Researcher: The surface our minibinder is to cover is a patch of strands and loops on a bacterial SH3 domain-containing protein.

The target sequence is: MKRALLTTTLAAAAAIALAPAASAGTVHEICAQDLYVRTQPAGVIIGTLYRGDHFELSRYSPSGDWAEGYAMGHVNQRGWIQAGWFC

The starting binder, 93 residues long, is: NEDEREYKRLLRELERLIREYKRFIREYRRLRIDRLFIRDVEALRRYLRRALARLRAAGPSGPDAAEERRIAREAVRFLKINRKYAKKEIRKQ

Structure prediction before any mutation:
């Protein structure tokens, strides 16, 4: 069981390298203070992204409320986040 | 039969969770919890409402009934887990 924590964050630079691939999606920076990564839309929380982390967008849910992609930063795996927190 | 009993149970559970999440949203607003968290619980409530609407449209025995019951079971399971986080956030205030 993971708990959300509001913390003062340290700036972290992340290098974004996009490999040439037919399925590569757009890489976005996360501007939310914290943002849950989930197993599916409204699913179980598997980690948290923070401001300055990145997310390679693959698709949106049919409602548009959730984005699936590859999280990069404090979480480094595929998952779902709430849409609307890209900068 | 068993499928119809599960269908009715899932309708009741989804309706109950939707009311619970409406209450969480009201509490979040009253407590001035960060907009990010309010948007999160709003998205969770919308997910429940969509699952309910789809289940109702499929009916207890239609061609999509089994699939929509499966989706509803998952929604109920996940949103019961997720309400712990909403309750914790309210208590932190």
């Amino acid at each position: 069981m993971k708990r959300a924590l509001l913390t003062t964050t340290l700036a972290a630079a992340a290098a974004i390298a996009l490999a040439p691939a037919a399925s590569a999606g757009t890489v976005h920076e996360i501007c939310a203070q914290d943002l849950y990564v989930r197993t599916q839309p409204a699913g179980v929380i598997i980690g948290t992204l923070y401001r300055g982390d990145h997310f390679e967008l693959s698709r949106y849910s049919p409602s548009g409320d959730w984005a699936e992609g590859y999280a990069m930063g404090h979480v480094n795996q595929r998952g779902w986040i709430q849409a609307g927190w890209f900068c | 039969n068993e499928d119809e009993r599960e269908y009715k149970r899932l309708l009741r559970e989804l309706e109950r969770l939707i009311r619970e999440y409406k209450r969480f949203i009201r509490e979040y607003r009253r407590l001035r919890i960060d907009r990010l968290f309010i948007r999160d619980v709003e998205a969770l409530r919308r997910y429940l409402r969509r699952a309910l609407a789809r289940l109702r449209a499929a009916g207890p025995s239609g061609p999509d009934a089994a699939e929509e019951r499966r989706i509803a079971r998952e929604a109920v399971r996940f949103l019961k887990i997720n309400r712990k986080y909403a309750k914790k956030e309210i208590r932190k205030q």

How should I read the outcomes?

Modeller: The structures and binding effects are all computed predictions, so experiments might show something different.

Researcher: What does Y85->Q do, in the binder's helix 3?

Modeller: The mutant ranks lower than the start, which remains the parent sequence. Neither design has a reliable placement on the target, so contacts cannot explain the difference.

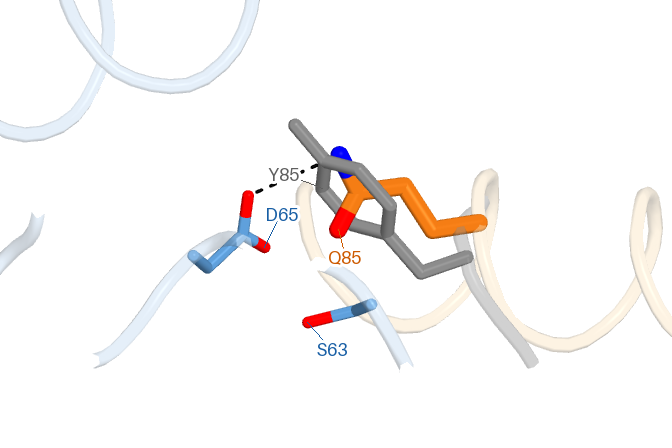
Y85->Q near target S63 and D65, with the old binder laid onto the new pose, the old side chain gray, the new one orange and target residues blue. Throughout, dashed lines are the polar contacts of just the one model drawn; some don't hold up in repeat predictions, and the text doesn't count them.

Researcher: And F78->D, in the same helix?

Modeller: Predicted affinity rises sharply, and this becomes the parent sequence. The previously unplaced binder now docks convincingly, with D78 hydrogen bonding to target Q40 and resting against target G43 and V44. That loop may accommodate a smaller side chain more easily than a phenyl ring.

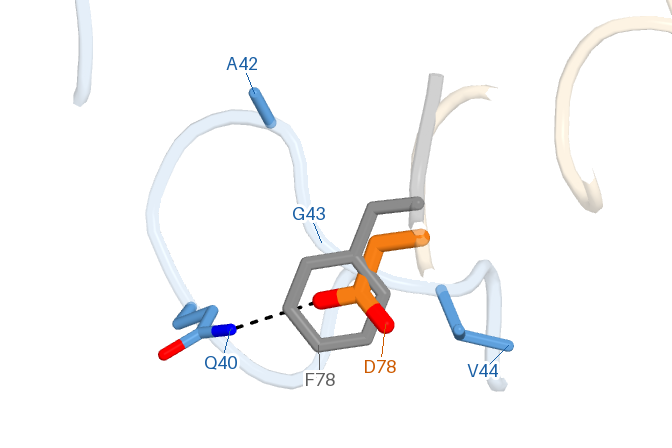
F78->D beside target Q40, A42, G43 and V44.

Researcher: With D78 in place, what about Y85->Q?

Modeller: It is predicted to impair binding severely, so we keep Y85. In the parent sequence, that tyrosine lies against target I45, while the mutant has no dependable binding mode. The ring's nonpolar contact may be needed in this background.

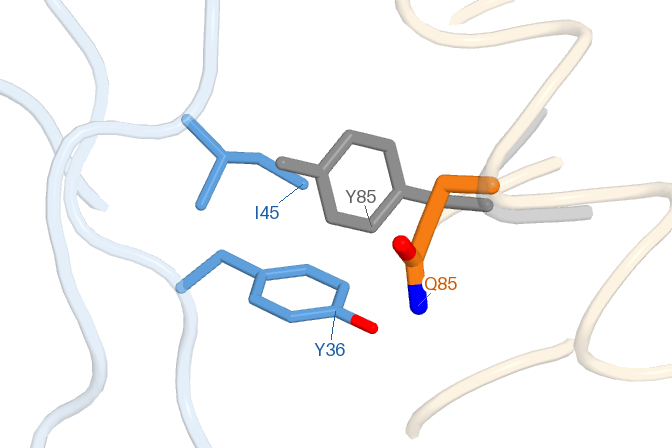
Y85->Q laid onto the earlier pose, near target Y36 and I45.

Researcher: How does N82->Y fare, also in helix 3?

Modeller: It ranks far lower and is dropped. Binder N82 hydrogen bonds to target R38 and the backbone of target G43, whereas the mutant cannot be placed with confidence. Asparagine's short amide can both donate and accept hydrogen bonds, in a geometry that tyrosine probably cannot reproduce.

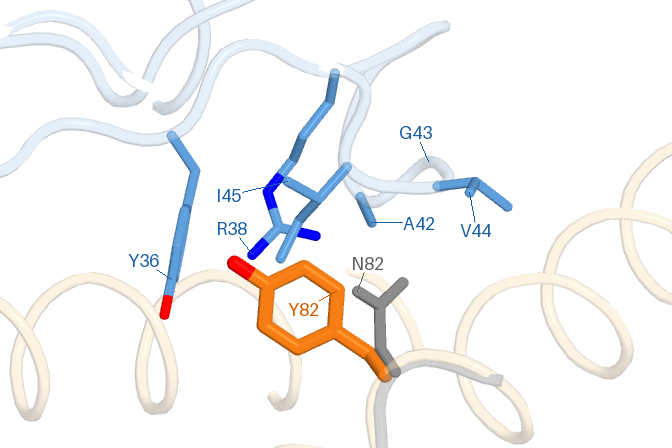
N82->Y laid onto the earlier pose, among target Y36, R38 and A42 through I45.

Researcher: What happens with L36->H, in the binder's helix 2?

Modeller: Predicted affinity falls, so leucine stays. L36 nestles against target A32, D34 and W85, and its backbone hydrogen bonds to target Q82. Histidine touches target Q33, D34 and W85 and hydrogen bonds to D34. Binder R39 picks up a backbone bond to target Q82, and binder D40 meets target Y36. These gains apparently do not make up for leucine's nonpolar fit near A32.

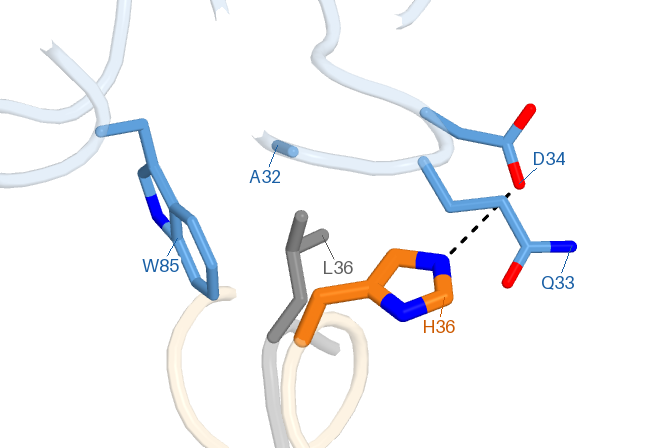
L36->H with target A32, Q33, D34 and W85.

Researcher: And its neighbour, F37->K?

Modeller: This edit is expected to enhance affinity, and it joins D78 in the parent sequence. Phenylalanine leans on target D34 and Y36, while lysine forms a salt bridge with D34. A positive charge seems a better partner for that carboxylate than an aromatic ring.

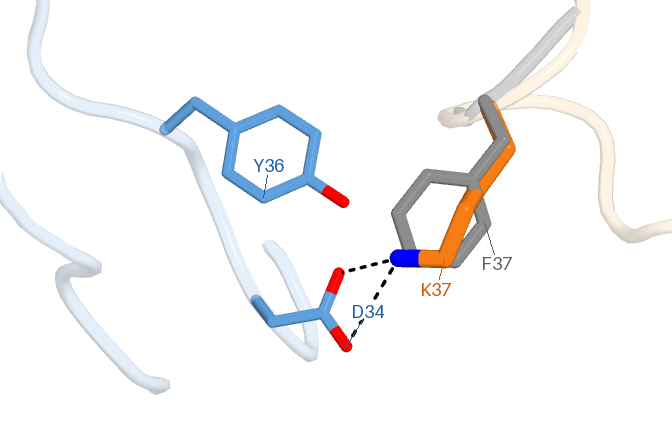
F37->K next to target D34 and Y36.

Researcher: What does L44->W do, further along helix 2?

Modeller: Predicted affinity falls steeply, and the edit is discarded. Binder L44 sits against target A42 and W66, but with tryptophan no clear docking emerges. The indole may be too large for that space.

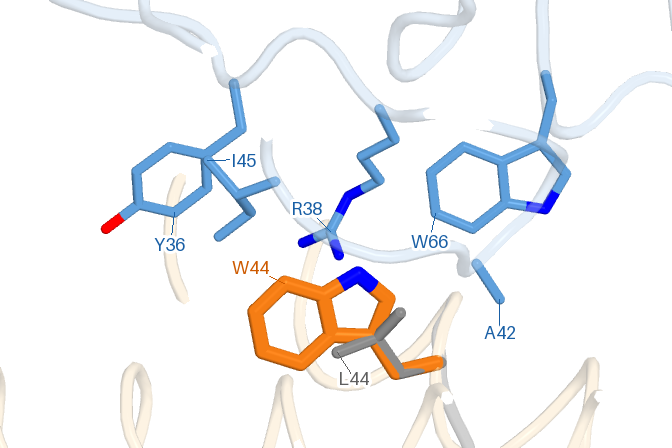
L44->W laid onto the earlier pose, among target Y36, R38, A42, I45 and W66.

Researcher: And L44->K?

Modeller: That mutant ranks far lower too, so L44 remains. Leucine's contact with target A42 and W66 again gives way to an uncertain placement. Burying a charge there is probably costly, and together the two mutants suggest a need for a nonpolar side chain of moderate size.

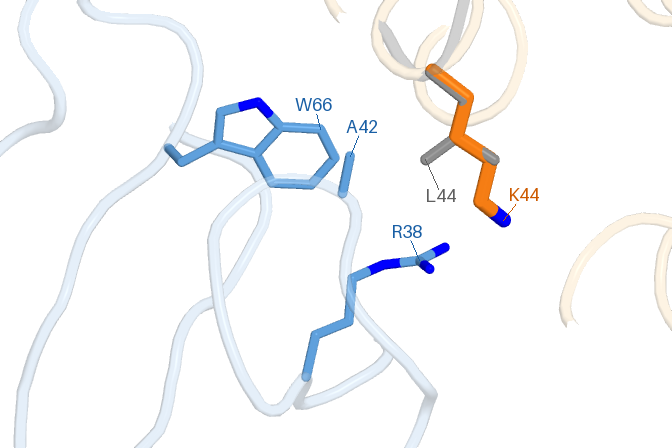
L44->K laid onto the earlier pose, near target R38, A42 and W66.

Researcher: How about R46->N, in the same helix?

Modeller: It is expected to reduce affinity greatly and is not kept. Binder R46 forms a salt bridge with target D65, which asparagine only grazes. The shorter, neutral side chain likely lacks both the reach and the charge for this loop.

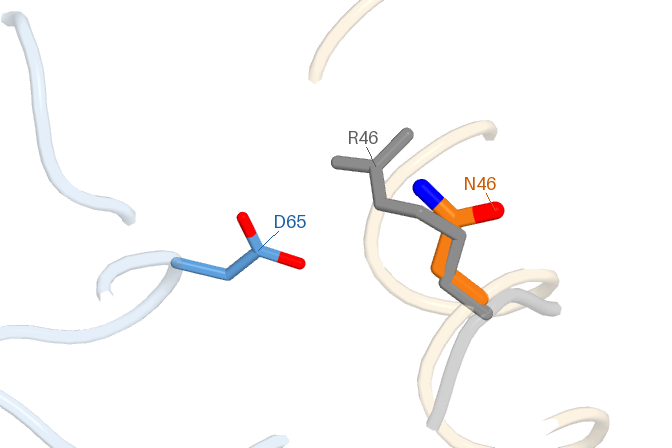
R46->N opposite target D65.

Researcher: Back in helix 3, what comes of N82->I?

Modeller: Predicted affinity falls a long way, so asparagine stays. The mutant has no trustworthy placement, and isoleucine's side chain cannot make N82's hydrogen bonds to target R38 and G43. Since it is much closer to asparagine in size than tyrosine is, polar geometry seems to matter beyond bulk alone.

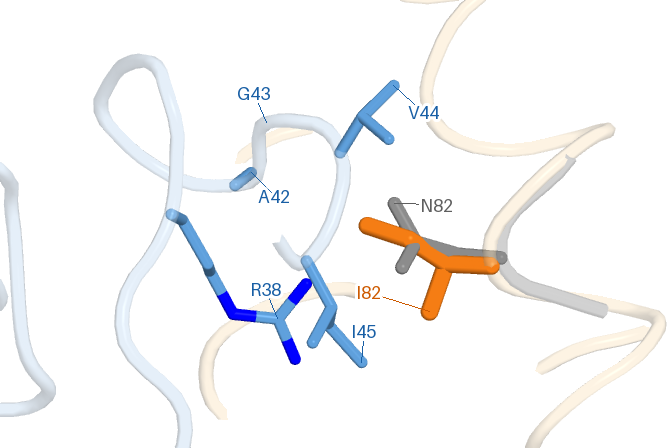
N82->I laid onto the earlier pose, beside target R38 and A42 through I45.

Researcher: What does Y85->Q do now that the binder carries both D78 and K37?

Modeller: Here it is predicted to improve binding, and it enters the parent sequence. Tyrosine contacts target I45, while glutamine lies against both I45 and target Y36. The added contact may help, though it hardly explains the reversal. Only F37->K separates this background from the one where the same edit ranks far lower, so its effect appears to depend on the rest of the interface.

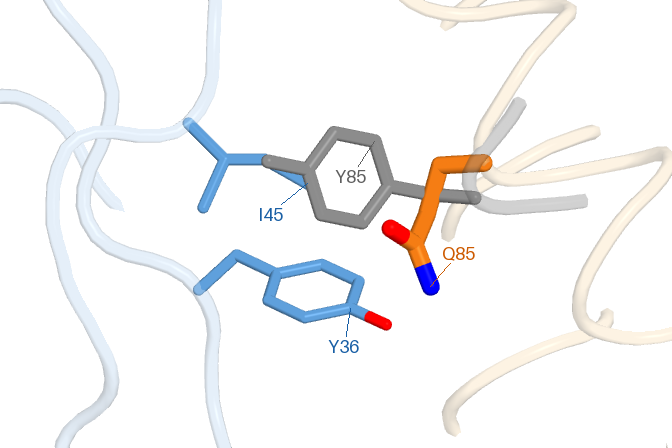
Y85->Q alongside target Y36 and I45.

Researcher: And L36->F, in helix 2?

Modeller: The mutant ranks lower, leaving L36 in place. Phenylalanine keeps leucine's contacts with target A32 and W85 but trades target D34 for Q33. The backbone bond to target Q82 again passes to binder R39. With histidine also ranking lower, this spot seems to suit a branched aliphatic side chain better than a flat ring.

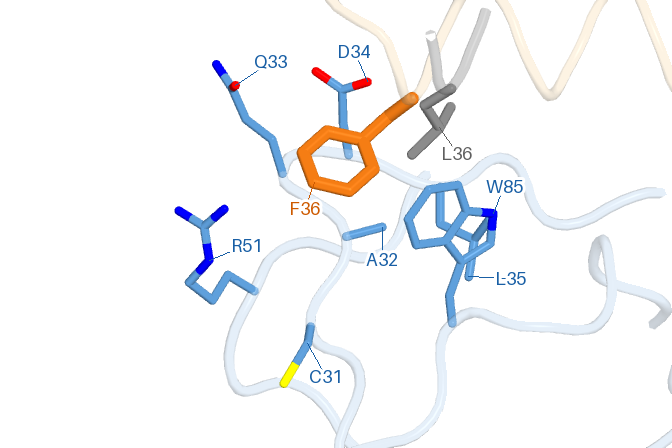
L36->F among target C31 through L35, R51 and W85.

Researcher: What about D78->L, in helix 3?

Modeller: Predicted affinity is about unchanged, and D78 stays. Leucine touches target Q40 and G43, without aspartate's hydrogen bond or its contact with target V44, and binder L79 loses touch with target A42. The hydrogen bond thus looks dispensable here, so the gain from F78->D may owe more to removing the ring.

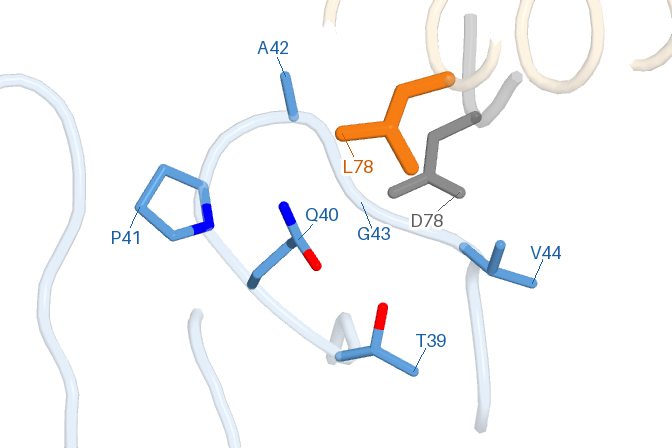
D78->L beside target T39 through V44.

Researcher: How does Y47->N turn out, in helix 2?

Modeller: It is predicted to impair binding heavily and is set aside. Tyrosine rests on target P41 and A42, whereas asparagine meets target D65 as the binder shifts. Binder L36 leaves target A32 and W85 for target Y36, binder K37 loses its salt bridge to target D34, and binder R70 and I71 reach target P62. Aromatic rings often stack well on proline, and this one may hold the helix in register.

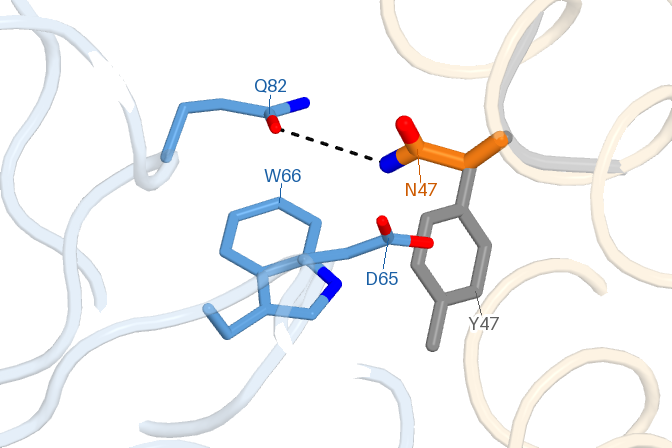
Y47->N near target D65, W66 and Q82, with the old binder laid onto the new pose.

Researcher: And R46->Y, next door?

Modeller: This one ranks far lower, so arginine is retained. The parent sequence has the salt bridge to target D65, while the mutant finds no convincing placement. Tyrosine is longer than asparagine but also neutral, which points to the positive charge as what both lack.

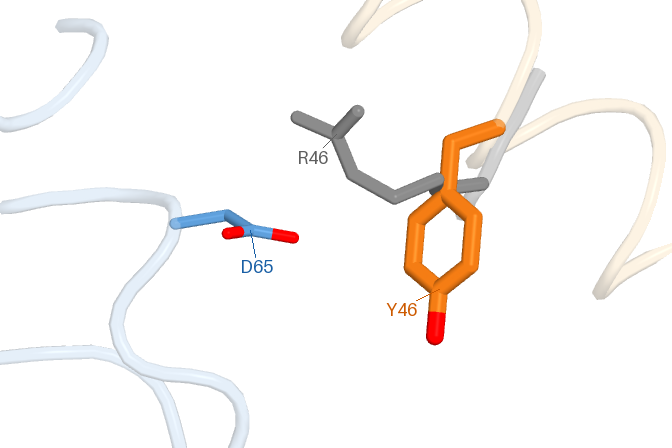
R46->Y with target D65.

Researcher: What does K37->L do, in that same helix?

Modeller: It is expected to reduce affinity sharply, and K37 stays. Leucine cannot form lysine's salt bridge with target D34, and the docking becomes uncertain. Lost charge is probably only part of the reason, since earlier designs dock with F37. Leucine may also lack that ring's contact with target Y36, though the backgrounds differ at binder position 85.

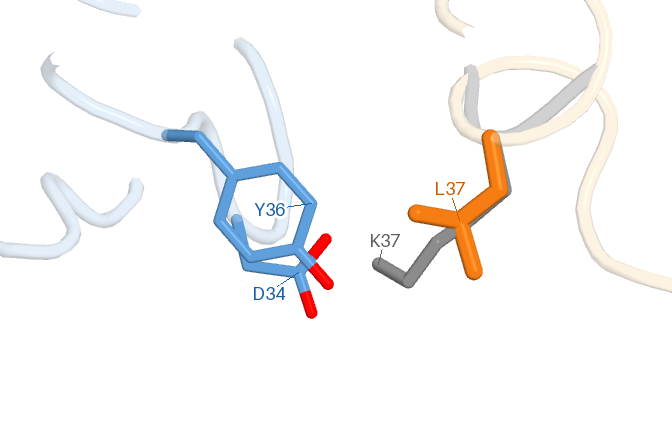
K37->L laid onto the earlier pose, near target D34 and Y36.

Researcher: Which design comes out best overall?

Modeller: The one carrying F37->K + F78->D + Y85->Q, which ranks far higher than the start and has a confidently predicted interface.

Its sequence is: NEDEREYKRLLRELERLIREYKRFIREYRRLRIDRLKIRDVEALRRYLRRALARLRAAGPSGPDAAEERRIAREAVRDLKINRKQAKKEIRKQ

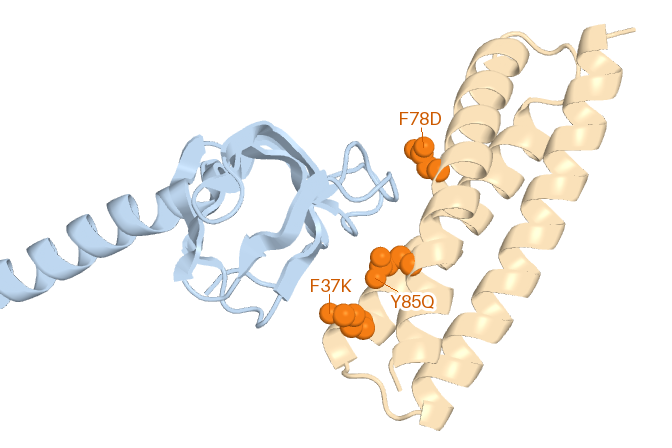
The whole final complex, with the target pale blue, the binder pale orange and the side chains from F37->K + F78->D + Y85->Q as orange spheres.

Researcher: So what does this target want from a binder?

Modeller: The predictions favor nonpolar contacts flanked by matching charges along helix 2. That means leucine at binder position 36 against target A32 and W85, leucine at 44 against target A42 and W66, and tyrosine at 47 on target P41 and A42. Positive side chains at binder positions 37 and 46 pair with target D34 and D65. Binder D40 and R50 also form salt bridges, to target R38 and D65 respectively, though no edit tests them.

On helix 3, they favor asparagine at 82, which in the best design hydrogen bonds to target R38 and the backbone of target A42 and G43. Binder position 78 accepts aspartate or leucine, while glutamine at 85, against target Y36 and I45, is preferred only once K37 is present alongside D78.

In the binder, the predictions argue against rings at 36 and 78, extra bulk or charge at 44, neutral replacements at 37 and 46, a short polar side chain at 47, and giving up the amide at 82.